# Side-chain choices in a minibinder for glycine cleavage system H protein

The binder covers a surface of glycine cleavage system H protein built from strands, neighboring loops and a helical edge. Exposed valines and a phenylalanine form a nonpolar patch, bordered by aspartates and glutamates.

Target sequence: MLLPKELKYSAEHEWVKAEGTRARIGITDFAQSELGDIVFIELPEVGDEVTAGEAFGSIESVKTVSDLYSPVTGQVVEVNKELEDNLEWVNESPYEKGWMIVVEMSDPSELERLLSAEEYEAKYKKD

Starting binder, 64 residues: PGFEDLSEEQLDFLASLSHDEFIQFMRQVAREAAKLGSGVRMRAARYSYFYGMYLIWLELQRER

This is the structural model for those sequences.
């Protein structure tokens, strides 16, 4: 299972990269493999508020539709606008080009509730 | 949509698409459909359409 060690993970299959007071967010390689090829994504706008555990958007493949749940609380300060024209980046580069939003965290302690790569793997690996 | 909802020309077009071309076509349809509205009902309609088109496309690939 491809899981960068420097990231934190939610039970809803979002990853978080802490960048000072900001959190960069996308979906895991496992989540994109379960979804298949992405055909549509709905993301918030810069300035929107997101709340830990609540949906910030949605993602759609030919097989399924899933909500995207925020792992942290705060204000959206960046949105990956290039994804609309490069949806394959979610499938091909989920941890780098496939990032979705950046949140200015109002409660950075929420990162402490997230899973390490090892904890996420133990929870979702089928061996 | 089902097979009976598509003309022979539409089925021929769909059958001609590679996997990547089919995904790009669905992305184009999704962008146009998003202009019609948002919300849970519209997402459910898109999902039904995409999945139906995908199953038709798969069946057409098996016939070729």
């Amino acid at each position: 299972m491809l899981l960068p060690k420097e990231l934190k993970y939610s039970a809803e299959h979002e990853w978080v990269k802490a960048e000072g007071t900001r959190a960069r967010i996308g979906i895991t390689d496992f989540a994109q493999s379960e979804l298949g090829d992405i055909v549509f994504i709905e993301l918030p706008e810069v300035g929107d508020e997101v709340t830990a555990g609540e949906a910030f958007g949605s993602i759609e493949s030919v097989k399924t539709v899933s909500d995207l749940y925020s792992p942290v609380t705060g204000q959206v300060v960046e949105v990956n606008k290039e994804l609309e024209d490069n949806l394959e980046w979610v499938n091909e580069s989920p941890y780098e080009k496939g990032w979705m939003i950046v949140v200015e965290m109002s409660d950075p302690s929420e990162l402490e509730r997230l899973l390490s790569a090892e904890e996420y793997e133990a929870k979702y690996k089928k061996d | 949509p089902g097979f009976e909802d598509l003309s022979e020309e539409q089925l021929d077009f769909l059958a001609s698409l590679s996997h990547d071309e089919f995904i790009q076509f669905m992305r184009q349809v999704a962008r146009e459909a998003a202009k019609l509205g948002s919300g849970v009902r519209m997402r459910a309609a898109r999902y039904s359409y995409f999945y139906g088109m995908y199953l038709i496309w798969l069946e057409l690939q098996r016939e070729r």

The binder's second and third helices lie across target Val39, Phe40 and the stretch from Val62 to Val65, with arginines reaching target Glu42, Glu60, Asp67 and Glu88. All structures and binding effects here are predicted by computation, not measured experimentally. Each trial edits the current lead, initially the starting binder, and is compared with it.

## 1. Y47F

Y47F is computed to be neutral and is not kept. In helix 3, binder Tyr47 rests against target Lys63, Thr64 and Val65 and hydrogen-bonds to the Lys63 backbone. Phenylalanine preserves the packing without that bond, suggesting that the hydroxyl adds little.

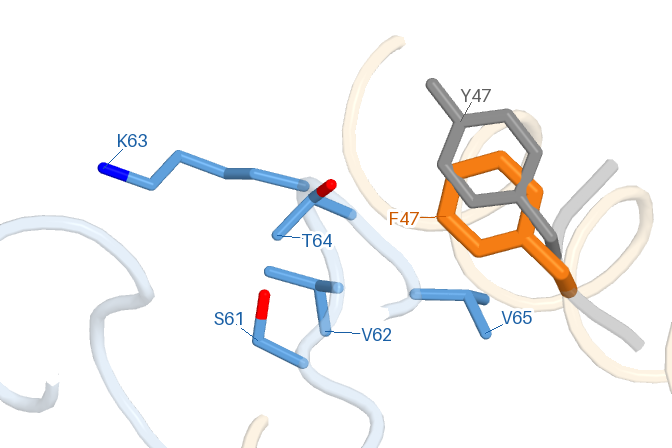
Y47F beside target Ser61 through Val65, with the old side chain gray, the new one orange and target residues blue. Each close-up shows one of several predicted models, with close polar atoms joined by dashes; some don't hold up in repeat predictions, and the text doesn't count them.

## 2. M26V

M26V leaves predicted binding about the same, so methionine stays. Either side chain reaches target Val39 from helix 2. Binder Arg43 gains packing against target Ser58 while binder Phe50 loses it against Val39, changes that may offset each other.

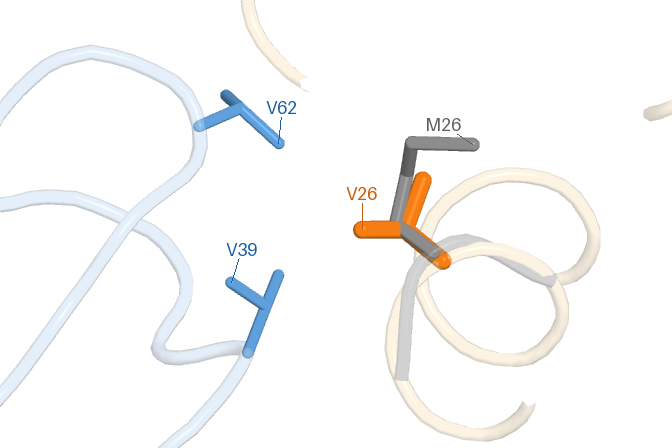
M26V with target Val39 and Val62.

## 3. R27L/Y47D

R27L/Y47D is expected to hurt greatly and is discarded. Binder Arg27, in helix 2, ordinarily touches target Val39 and Leu87, hydrogen-bonds to the Ile38 backbone and forms a salt bridge with Glu88. Leucine cannot make those polar contacts, while aspartate at binder position 47 replaces a packing ring with negative charge. The variant has no reliable placement, and the edits' effects cannot be separated.

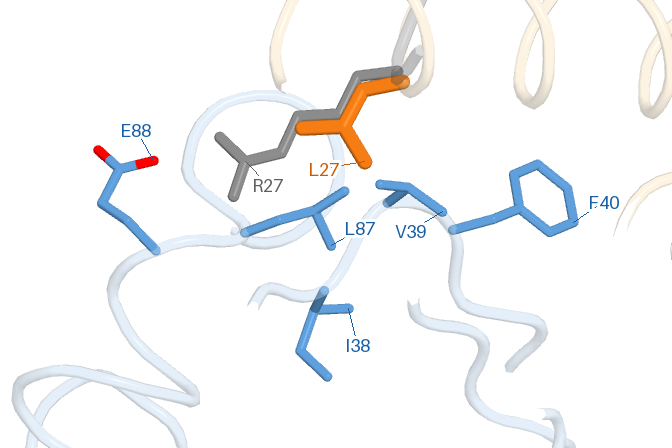
R27L, overlaid on the earlier design's pose, with target Ile38, Val39, Phe40, Leu87 and Glu88.

## 4. R27M

R27M underperforms in silico, and arginine is retained. Methionine is long and flexible but cannot reproduce arginine's bonds to target Glu88 and the Ile38 backbone. Although the new binding geometry is uncertain, this single edit suggests that the charged tip matters.

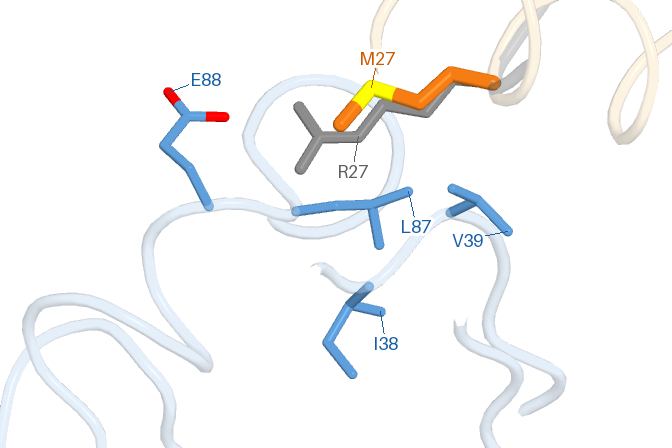
R27M near target Ile38, Val39, Leu87 and Glu88.

## 5. H19K/Y54I

H19K/Y54I is predicted to diminish binding and is dropped. In the current lead, His19 on helix 2 hydrogen-bonds to target Asp37, and Tyr54 on helix 3 leans on target Val62. Lysine changes the donor's geometry and isoleucine has less reach. Either could be responsible, and the modelled complex is too uncertain to show new contacts.

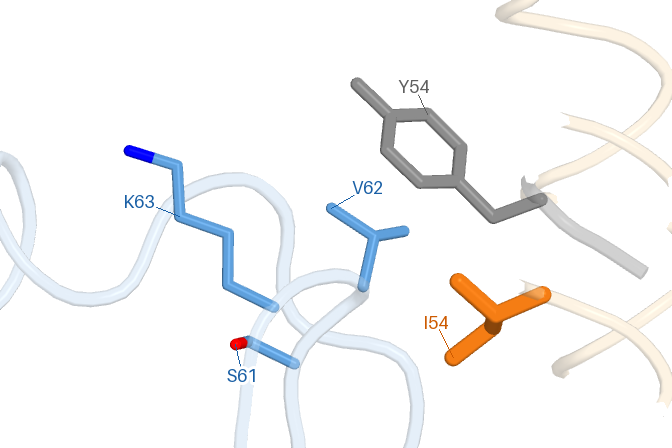
Y54I beside target Ser61, Val62 and Lys63.

## 6. A34L

A34L is computed to be unfavorable, so alanine remains. Binder Ala34, in helix 2, sits against target Phe40. No dependable arrangement emerges with leucine, perhaps because there is room beside that ring for little more than a methyl group.

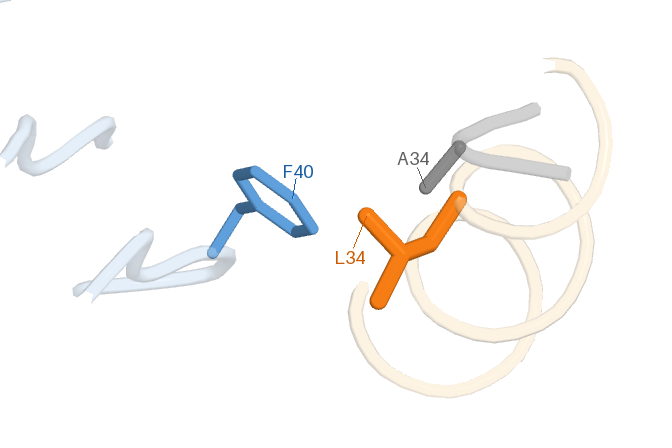
A34L with target Phe40.

## 7. R27Y/R43K

R27Y/R43K underperforms severely in silico and is set aside. Tyrosine cannot keep binder Arg27's salt bridge to target Glu88. Binder Arg43, in helix 3, pairs with target Asp67; lysine conserves its charge but has a shorter reach. With the variant's placement unresolved, neither edit can be singled out, though trial 4 makes losing Arg27 a plausible contributor.

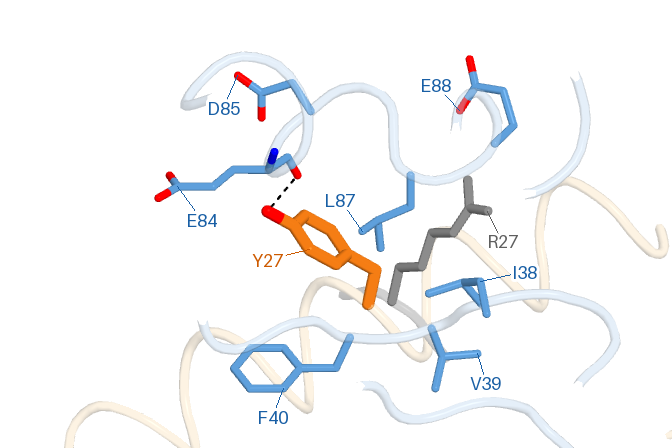
R27Y among target Ile38, Val39, Phe40, Glu84, Asp85, Leu87 and Glu88.

## 8. I23E/Y54L

I23E/Y54L is predicted to diminish binding sharply, and the current lead stands. Binder Ile23, in helix 2, lies against target Asp37 and Val39, where glutamate might suffer charge repulsion. Leucine meanwhile removes the binder ring that meets target Val62. These explanations rest on the old contacts, since the variant cannot be positioned with confidence.

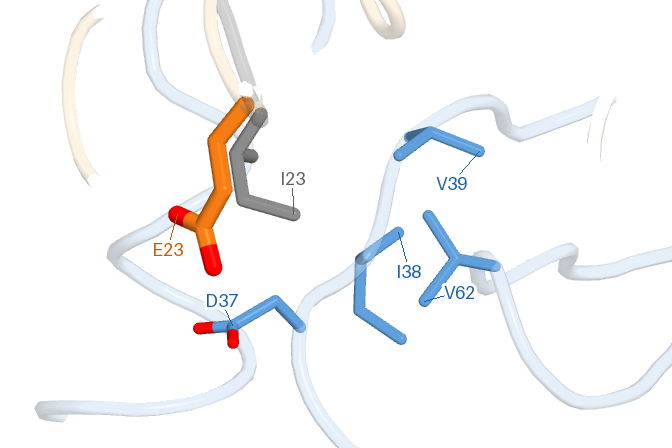
I23E, superimposed on the earlier design's pose, with target Asp37, Ile38, Val39 and Val62.

## 9. I23W/Y51N

I23W/Y51N is expected to hurt considerably and is not adopted. Tryptophan may be too bulky for isoleucine's place beside target Asp37 and Val39. Binder Tyr51, in helix 3, only grazes target Val62 and Lys63, but its replacement could matter too. The prediction offers no trustworthy new contacts.

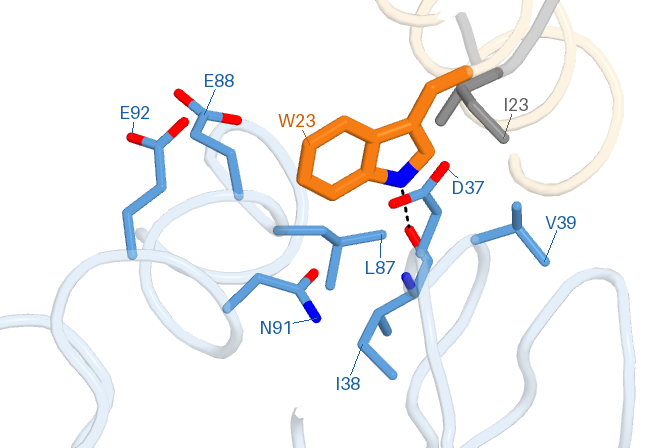
I23W with nearby target residues, including Asp37, Val39, Leu87 and Glu88.

## 10. Y47R

With Y47R, predicted binding hardly changes, and the edit is left behind. Arginine still lies along target Thr64 and Val65, probably using its hydrocarbon stem, but loses the contacts with Lys63. Binder Arg43 switches its salt bridge from target Asp67 to Glu42. A ring at position 47 appears dispensable here.

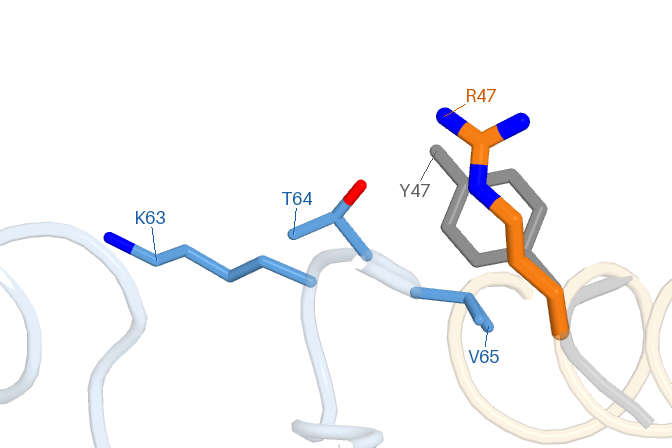
Y47R beside target Lys63, Thr64 and Val65.

## 11. F50V

F50V is predicted to boost binding and gives a new current lead. Binder Phe50, in helix 3, touches target Val39, whereas valine meets Val62 instead. Binder Ile23 also loses touch with Val39. The smaller nonpolar side chain may let the helix settle more comfortably against the target loop.

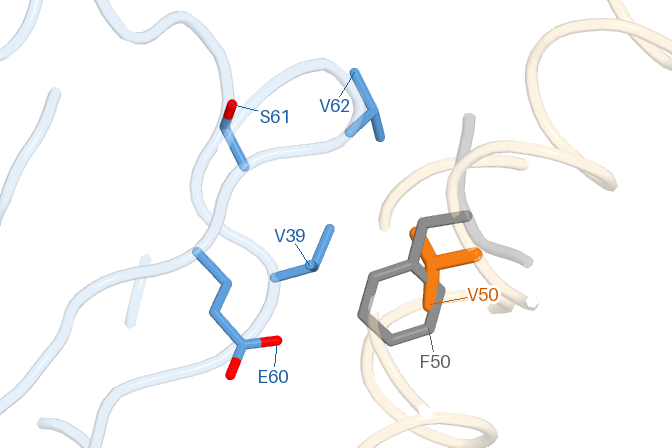
F50V with target Val39, Glu60, Ser61 and Val62.

## 12. Y47F

Y47F, now alongside Val50, outperforms the current lead in silico and is kept. As in trial 1, packing against target Lys63, Thor64 and Val65 survives and the backbone hydrogen bond disappears. These contacts do not explain the different outcome; Val50 may subtly alter how the ring sits. An edit's value can depend on its background.

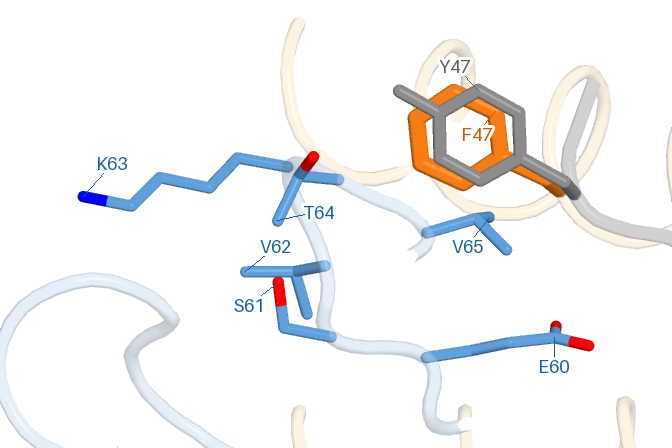
Y47F alongside target Glu60 through Val65.

## 13. R27M/A30R

R27M/A30R is computed to be strongly unfavorable and is rejected. Binder Met27 still touches target Val39 and Leu87 but gives up the bonds to Ile38 and Glu88. Further along helix 2, Arg30 keeps alanine's contact with target Phe40 and adds a salt bridge to Glu60.

Binder Arg46, in helix 3, loses those same partners, which suggests that the arginines compete. Binder Val50 also leaves target Val62, although Arg43 gains a bridge to target Glu42. New salt bridges need not repay the loss of established contacts.

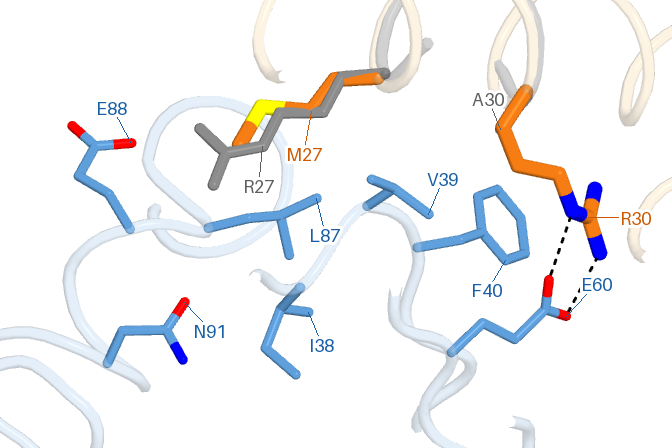
R27M/A30R with target residues including Ile38, Val39, Phe40, Glu60, Leu87 and Glu88.

## 14. Y51N

Y51N is expected to hurt badly, so tyrosine stays. In the current lead, Tyr51 rests against target Lys63. The shorter, polar asparagine may forfeit that packing or weaken the helix in this background, but the variant's bound arrangement is unclear.

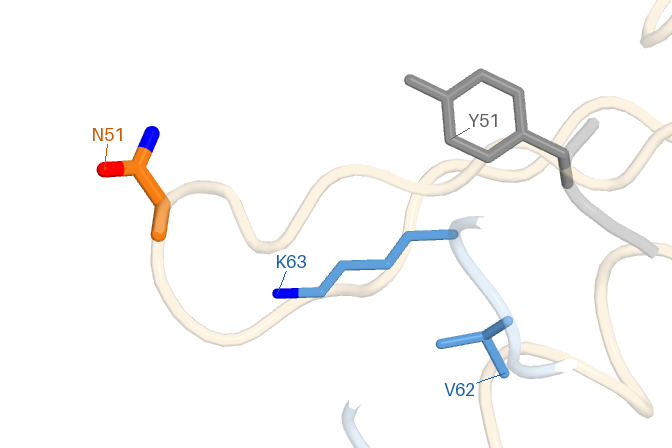
Y51N, overlaid on the earlier design's pose, with target Val62 and Lys63.

## 15. F3R/V29E

F3R/V29E is computed to be favorable, and both edits are carried forward. Neither binder position 3, in a loop, nor position 29, in helix 2, touches the target consistently before or after, so contacts do not explain the gain. Exchanging nonpolar side chains for charged ones might act through the binder's own fold.

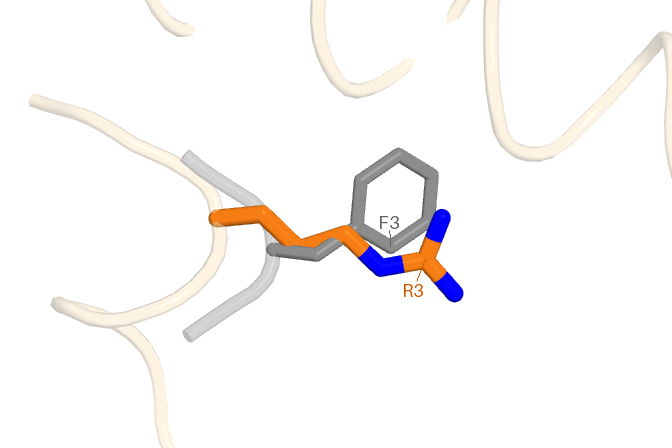
F3R, with no target residue close enough to be drawn.

## 16. R43D

R43D is predicted to diminish binding greatly and is discarded. Binder Arg43 lies against target Ser58 and Val65 and pairs with Asp67. Aspartate makes no lasting contact, and binder Arg46 also loses its bridge to target Glu42. A short, negative side chain is probably repelled by this acidic region.

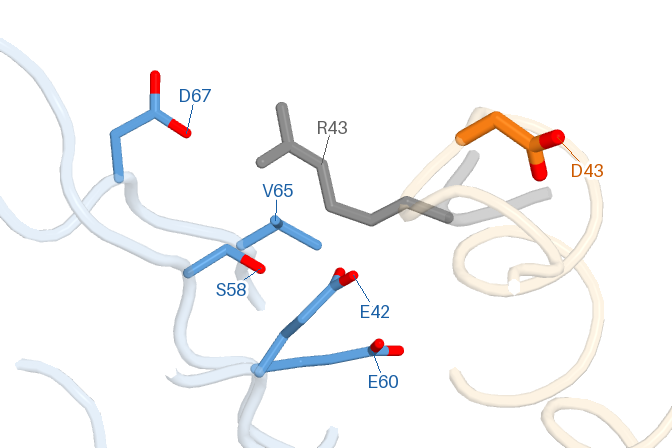
R43D near target Glu42, Ser58, Glu60, Val65 and Asp67.

## 17. A33M/Y51N

A33M/Y51N is expected to help, and the variant becomes the current lead. Binder Asn51 trades tyrosine's packing against target Lys63 for a hydrogen bond to the Val62 backbone. Binder Val50 gains contact with target Val39, and Arg43 moves its bridge from target Asp67 to Glu42.

Position 33, in binder helix 2, has no persistent target contact as either residue. Given trial 14, asparagine cannot take the credit alone: it may depend on Met33, the earlier F3R/V29E, or both.

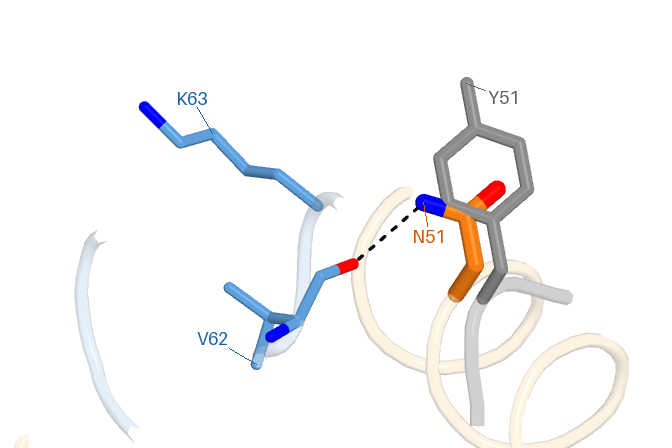
Y51N beside target Val62 and Lys63.

## 18. I23F

I23F underperforms in silico and is not kept. Binder Ile23 touches only target Asp37, while phenylalanine also reaches Val39 and Val62. However, binder Arg27 loses its bridge to target Glu88, and Arg43 its packing against target Ser58. The extra bulk may disturb interactions worth more than those it adds.

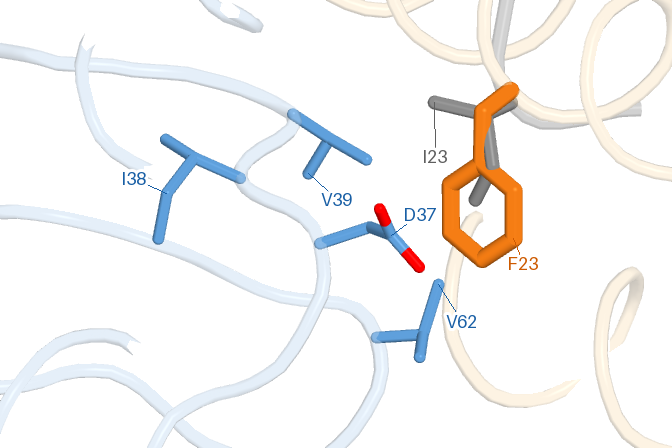
I23F with target Asp37, Ile38, Val39 and Val62.

## What this target wants from a binder

The best design comes from trial 17 and carries F3R/V29E/A33M/Y47F/F50V/Y51N. It far outperforms the start in silico, with a confidently predicted interface.

Final sequence: PGREDLSEEQLDFLASLSHDEFIQFMRQEAREMAKLGSGVRMRAARFSYVNGMYLIWLELQRER

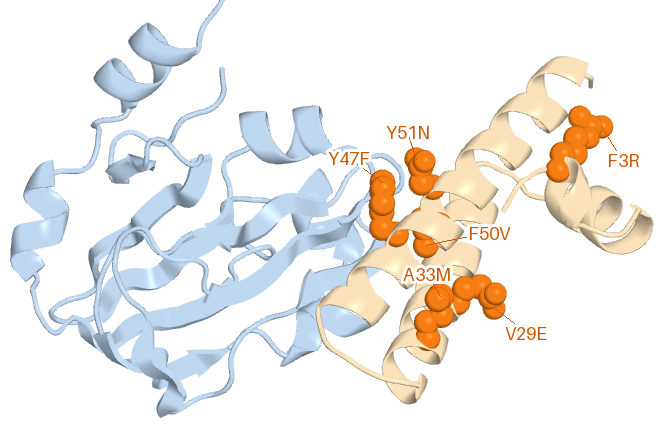
The whole final complex, with the target pale blue, the binder pale orange and side chains that differ from the start as orange spheres.

The predictions favor arginines facing the acidic border. Binder Arg27 engages target Glu88 and the Ile38 backbone, Arg43 pairs with target Glu42 or Asp67, and Arg46 bridges to target Glu42 and Glu60. In the final model, binder His19 also bonds to target Asp37, and Arg31 to target Asp85 and the Glu84 backbone. Arg31 and Arg46 are never edited, so their importance is inferred from contacts alone.

Over the center, the predictions favor compact nonpolar side chains: binder Ile23 beside target Asp37, Ala30 and Ala34 against target Phe40, and Val50 against target Val39 and Val62. Binder Phe47 and Tyr54 cover the target stretch from Val62 to Val65. Binder Asn51 bonds to the backbone there, but fares well only in the design that also has Met33, Arg3 and Glu29.

The computed results argue against replacing binder Arg27, making position 43 acidic, or adding bulk at 23 or 34. Acidic residues at 23 or 47 and arginine at 30 also look risky, though that evidence comes only from paired edits.